User: How does this nanobody sit on its target, a ribosome maturation factor RimM PRC barrel domain-containing protein from unclassified Elusimicrobiota?

Target: MWKVSELAGSRVETTDGMFLGLLTDVIPTGANDVFVVRDEDREVLIPALKTVVVEVSIQDKKIVVKPPPGLLEIYAGPPGSGNPR

Starting nanobody: EVQLVESGGGLVQAGGSLRLFCAASGFTSPILLAAWLRQAPGKRREWVATILYPDIKEYADSVKDRFTISRDNAKNTVSLQMNSLKPEDTAIYFCARYNPGGSYDFSSRYFYWGQGTQVTVSS

Advisor: With each chain numbered sequentially, binder Leu33, Trp47, Tyr98, Phe106 and Phe111 cover a stretch around target Ile27 and Thr29. CDR2 lies against target Leu45, Pro47 and the helical Leu71 and Ile74. All structures and binding changes here are computed by a model that evaluates predicted interfaces, and none is measured.

User: What does Gly101→Lys do in CDR3?

Advisor: The glycine backbone hydrogen-bonds to target Glu43. The substitution is predicted to be neutral, so the starting design remains the baseline. Lysine makes no lasting contact, suggesting that this bond is dispensable.

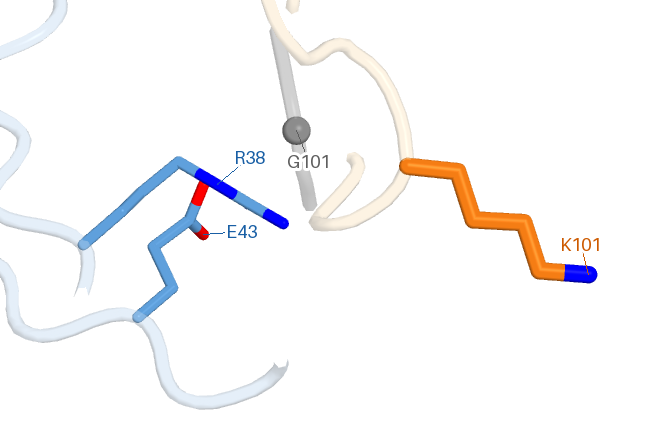
Gly101→Lys near target Arg38 and Glu43, with the old residue gray, the new orange and the target blue. In every panel, a dashed line is a polar contact in that particular model; the discussion ignores those that don't recur across predictions.

User: And Leu32→Asp with Tyr98→Arg?

Advisor: Leu32 touches target Ile74, while Tyr98 rests on target Ile27 and Leu45 and hydrogen-bonds to Glu43. Predicted affinity decreases. No reliable pose emerges, but charges may suit these hydrophobic surfaces poorly.

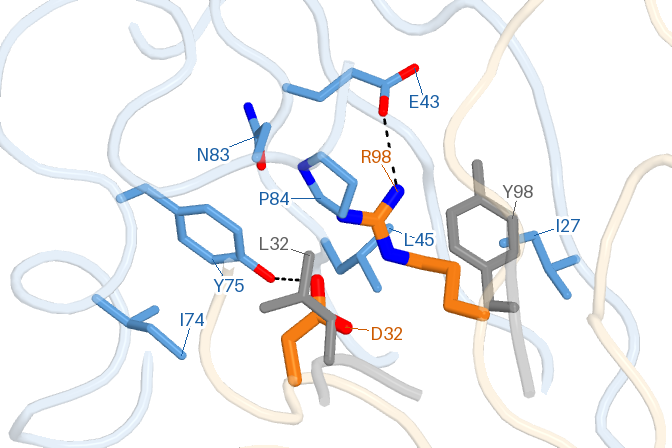
Leu32→Asp and Tyr98→Arg near target Ile27, Glu43, Leu45 and Ile74.

User: What about Leu33→Asn with Pro54→Gln?

Advisor: Leu33 meets target Ile27 and Thr29, and Pro54 meets target Leu71. The pair is predicted to destabilize the complex greatly. Its placement is uncertain, though polar amides are plausibly poor replacements for nonpolar packing.

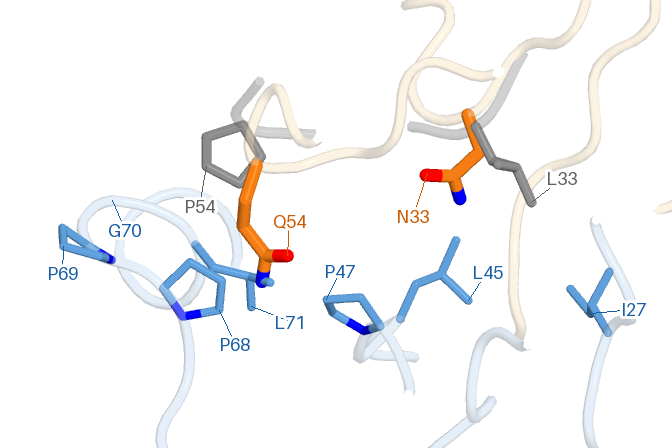
Leu33→Asn and Pro54→Gln overlaid on the baseline pose, near target Ile27 and Leu71.

User: Leu33→Trp with Phe111→Val?

Advisor: Both original residues contact target Ile27. The calculation strongly disfavors this variant and gives no dependable pose. Tryptophan may crowd the site, or valine may leave a gap.

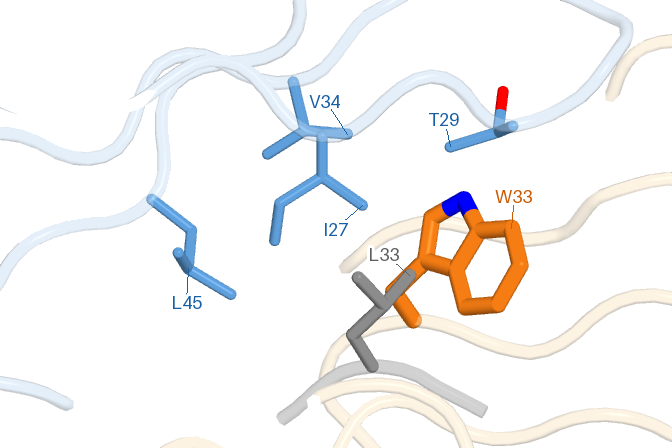
Leu33→Trp near target Ile27, Thr29, Val34 and Leu45.

User: How do Ile56→Asp and Phe106→Tyr fare?

Advisor: Ile56 lies against target Pro47 and Leu49, and Phe106 against target Thr29. Predicted affinity decreases sharply. The geometry is unresolved; burying aspartate could be costly, but the added hydroxyl may also contribute.

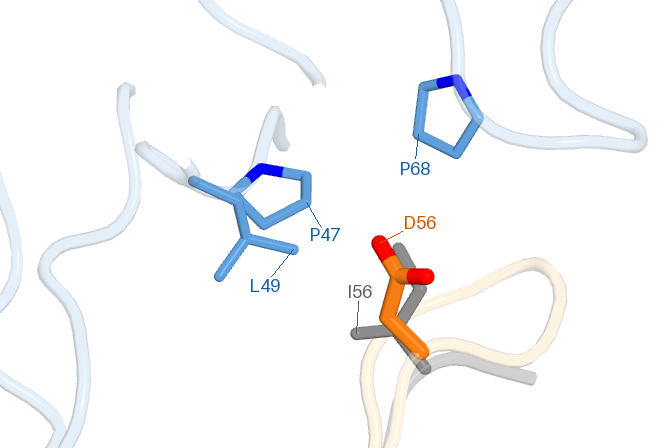
Ile56→Asp near target Pro47, Leu49 and Pro68.

User: Ser29→Gly in CDR1?

Advisor: The serine only grazes target Asn83. Predicted affinity is essentially unchanged. Glycine has no persistent partner, and there is probably little to lose here.

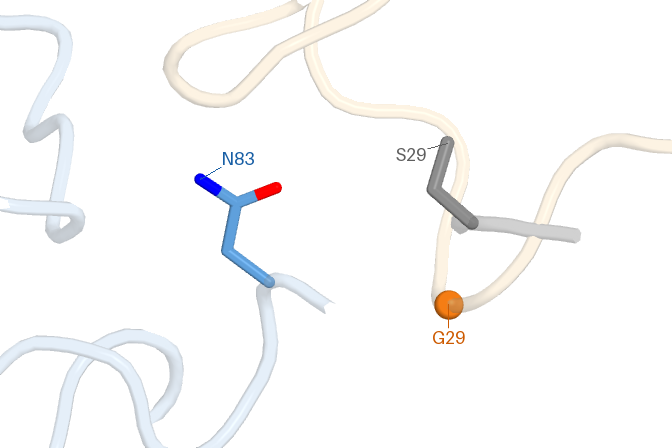
Ser29→Gly near target Asn83.

User: What happens with Glu58→Val?

Advisor: This CDR2 glutamate sits against target loop residues Ala31 and Asn32, hydrogen-bonding to the latter. The substitution is predicted to be deleterious. The pose is uncertain, but valine may forfeit the bond without reaching far enough to pack instead.

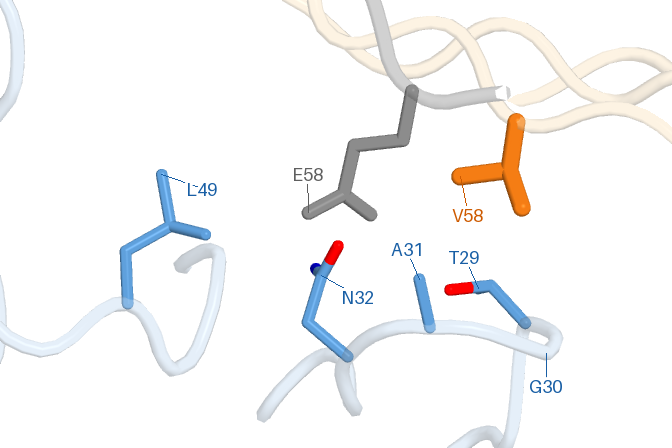
Glu58→Val near target Ala31 and Asn32.

User: Ser103→Asp with Phe111→Leu?

Advisor: Ser103 brushes target Asp25, and Phe111 rests on target Ile27. This variant is inferior by the score and cannot be placed reliably. Repulsion between aspartates or reduced packing could explain it.

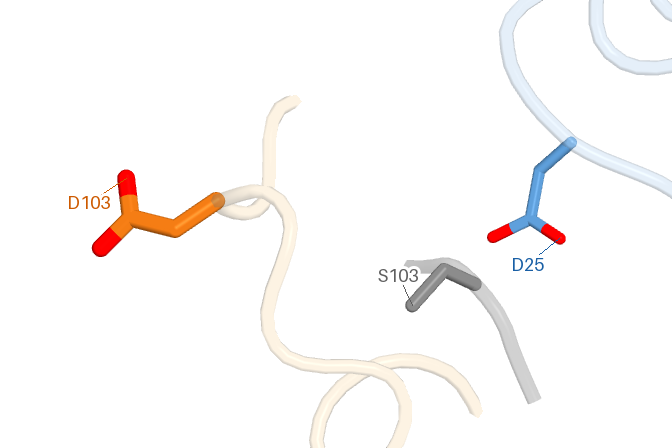
Ser103→Asp overlaid on the baseline pose, near target Asp25.

User: And Gly101→Arg with Gly102→Leu?

Advisor: Gly101 has its backbone bond to target Glu43, and Gly102 skims target Asp25. The calculation favors neither design. Arginine finds no stable partner and leucine just reaches target Gly82, so the added bulk apparently contributes little.

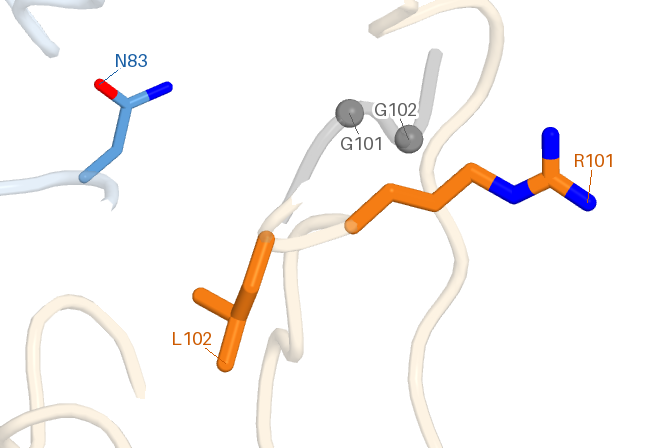
Gly101→Arg and Gly102→Leu near target Asn83, with the old binder overlaid on the new pose.

User: Leu32→Tyr with Glu58→Asn?

Advisor: Leu32 contacts target Ile74, and Glu58 bonds to target Asn32. Together the substitutions are predicted to destabilize the complex. Without a trustworthy pose, tyrosine's bulk and asparagine's shorter reach both remain possible causes.

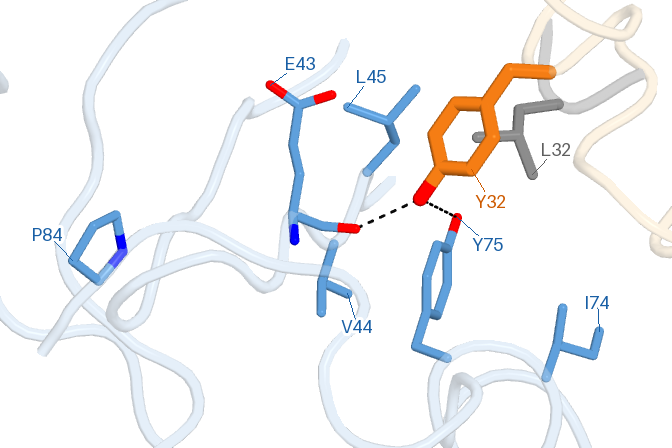
Leu32→Tyr near target Leu45, Ile74 and Tyr75.

User: What about Tyr53→Val with Tyr104→Ser?

Advisor: Tyr53 leans on target Ile74, while Tyr104 lightly touches target Asp25, Ile27 and Pro28. Predicted affinity increases, and this variant becomes the baseline. Val53 contacts target Ile74 and Tyr75, Ser104 holds no steady contact, and binder Pro30 leaves target Ile74. A compact side chain may fit the helix better, though either substitution could be responsible.

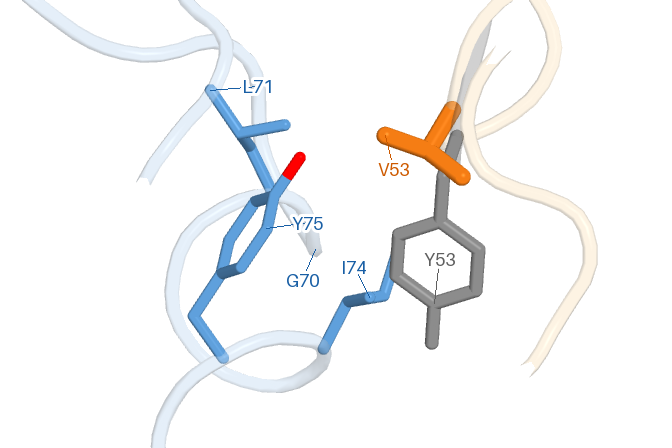
Tyr53→Val near target Leu71, Ile74 and Tyr75.

User: From there, Leu52→Phe with Val53→Phe?

Advisor: Leu52 covers target Leu45 and Pro47, and Val53 target Ile74 and Tyr75. The pair is disfavored by the calculation. Phe52 adds target Val34 and Leu71, and Phe53 trades target Tyr75 for Leu71. Binder Leu32 switches partners, Leu33 loses target Leu45, and Pro54 loses target Leu71, suggesting that the rings displace their neighbors.

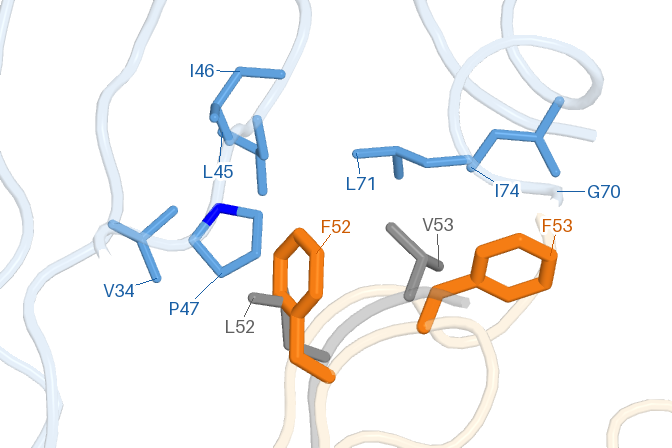
Leu52→Phe and Val53→Phe near target Val34, Leu45, Pro47, Leu71 and Ile74.

User: Gly101→Asp with Ser107→Gly?

Advisor: Gly101 now only grazes target Arg38 and Glu43, and Ser107 has no regular partner. The variant is level with the baseline by the score. Neither new residue engages the target, which may explain the tolerance, although binder Leu33 loses target Leu45.

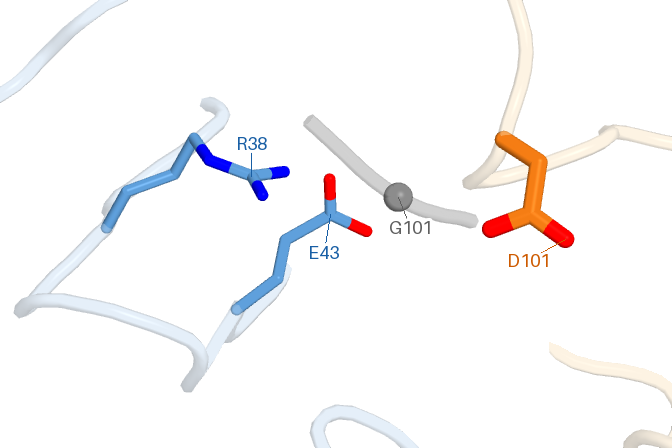
Gly101→Asp near target Arg38 and Glu43.

User: And Asp105→Ser with Ser107→Gly?

Advisor: Neither original residue consistently touches the target. The pair is predicted to be neutral, so the baseline stands. The replacements also stay unengaged, and a new bond from binder Glu58 to the target Asn32 backbone brings no evident gain.

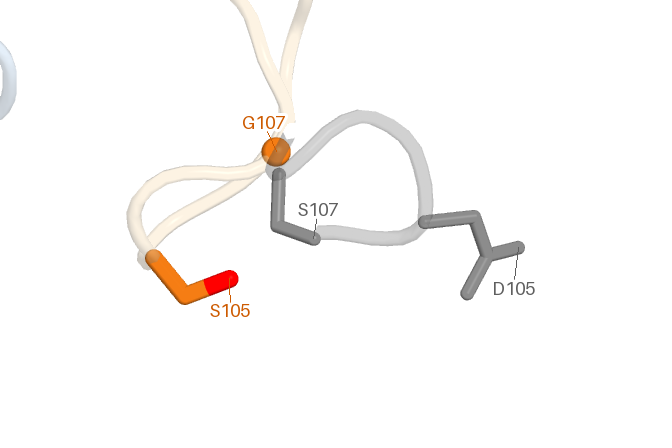
Asp105→Ser and Ser107→Gly, with no target residue close enough to draw.

User: What does Glu58→Trp do?

Advisor: Glu58 touches target Ala31 and bonds to Asn32. Tryptophan is predicted to stabilize the complex and joins the baseline. It hydrogen-bonds to target Thr29 and spreads over Asn32, Val34 and Pro47. Among other shifts, binder Trp47 loses its bond to the target Thr29 backbone, and Leu33 trades target Ile27 for Val34. The indole probably offers both reach and a hydrogen-bond donor, which valine lacks.

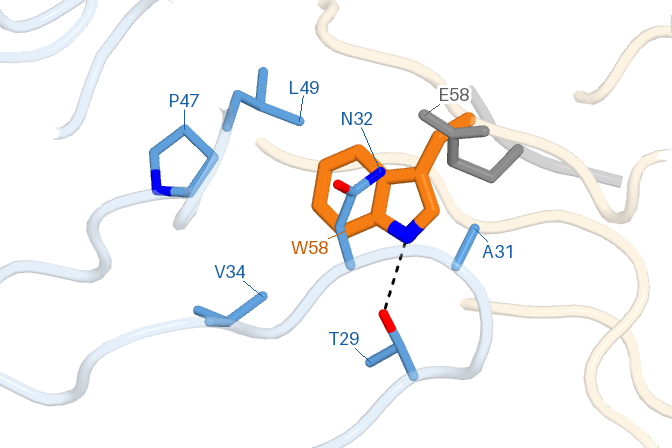
Glu58→Trp near target Thr29, Asn32, Val34 and Pro47.

User: Pro54→Ile with Tyr110→Ile?

Advisor: Pro54 lies against target Gly70, Leu71 and Ile74, while Tyr110 lacks a stable contact. The variant is superior by the score and becomes the baseline. Ile54 keeps the same partners, and Ile110 and Leu33 both reach target Ile27. Trp58 adds target Leu49, and Gly101 regains its bond to target Glu43. Fuller hydrophobic coverage may explain the gain, but neither substitution is isolated.

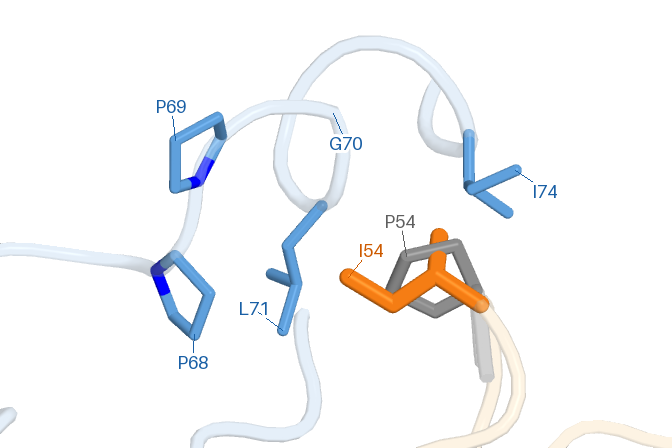
Pro54→Ile near target Gly70, Leu71 and Ile74.

User: How about Trp58→Leu with Tyr98→Leu?

Advisor: Both rings pack broadly, with Trp58 bonding to target Thr29 and Tyr98 to target Arg38 and Glu43. The change is predicted to be highly deleterious. No pose is convincing, but leucine side chains cannot make those bonds and probably cover less surface.

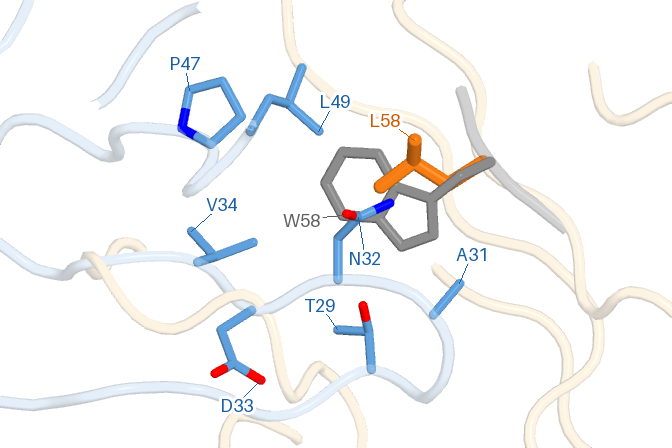
Trp58→Leu overlaid on the baseline pose, near target Thr29, Val34 and Pro47.

User: Thr50→Asn with Gly101→Asn?

Advisor: Thr50 touches target Thr29, and the Gly101 backbone bonds to target Glu43. Predicted affinity decreases steeply. Asn50 keeps its contact, but Asn101 disengages. Binder Ile54 gains target Pro68, while binder Trp58, Gly102 and Ile110 lose target Leu49, Arg38 and Ile27, respectively. Earlier tolerance at position 101 casts suspicion on Asn50, although those variants have different baselines.

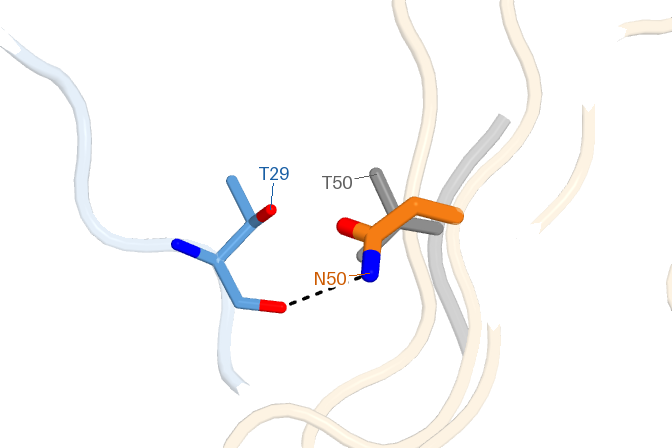
Thr50→Asn near target Thr29.

User: Which design comes out best, and what does this target want?

Advisor: The best carries Tyr53→Val, Pro54→Ile, Glu58→Trp, Tyr104→Ser and Tyr110→Ile. It is far superior to the start by the score, with a moderately confident predicted interface.

Final nanobody: EVQLVESGGGLVQAGGSLRLFCAASGFTSPILLAAWLRQAPGKRREWVATILVIDIKWYADSVKDRFTISRDNAKNTVSLQMNSLKPEDTAIYFCARYNPGGSSDFSSRIFYWGQGTQVTVSS

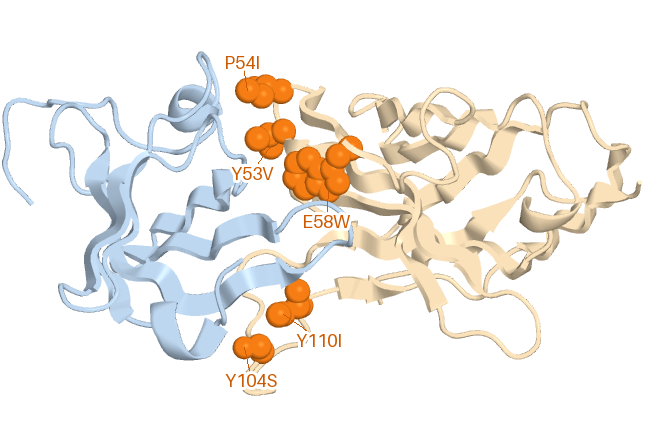
The final complex, with the target pale blue, the binder pale orange and the substituted side chains as orange spheres.

The predictions favor hydrophobic coverage of the target's strands, with binder Leu33, Ile110 and Phe111 around target Ile27, and binder Leu52 on target Leu45 and Pro47. Aliphatic side chains at binder positions 53, 54 and 56 suit the target helix and the loop before it.

They also favor aromatics that both pack and hydrogen-bond: Trp58 at target Thr29, the only gain traced to a single substitution, and Tyr98 at target Arg38 and Glu43. Binder Trp47 and Thr50 also cover target Thr29, and in the final model Ser104 bonds to target Asp25.

The calculation disfavors charged or polar replacements in the hydrophobic patches, paired phenylalanines at binder positions 52 and 53, valine at 58 and possibly asparagine at 50, though most of that evidence comes from double substitutions. The changes tried at binder positions 29, 101, 102, 105 and 107 offer no predicted gain.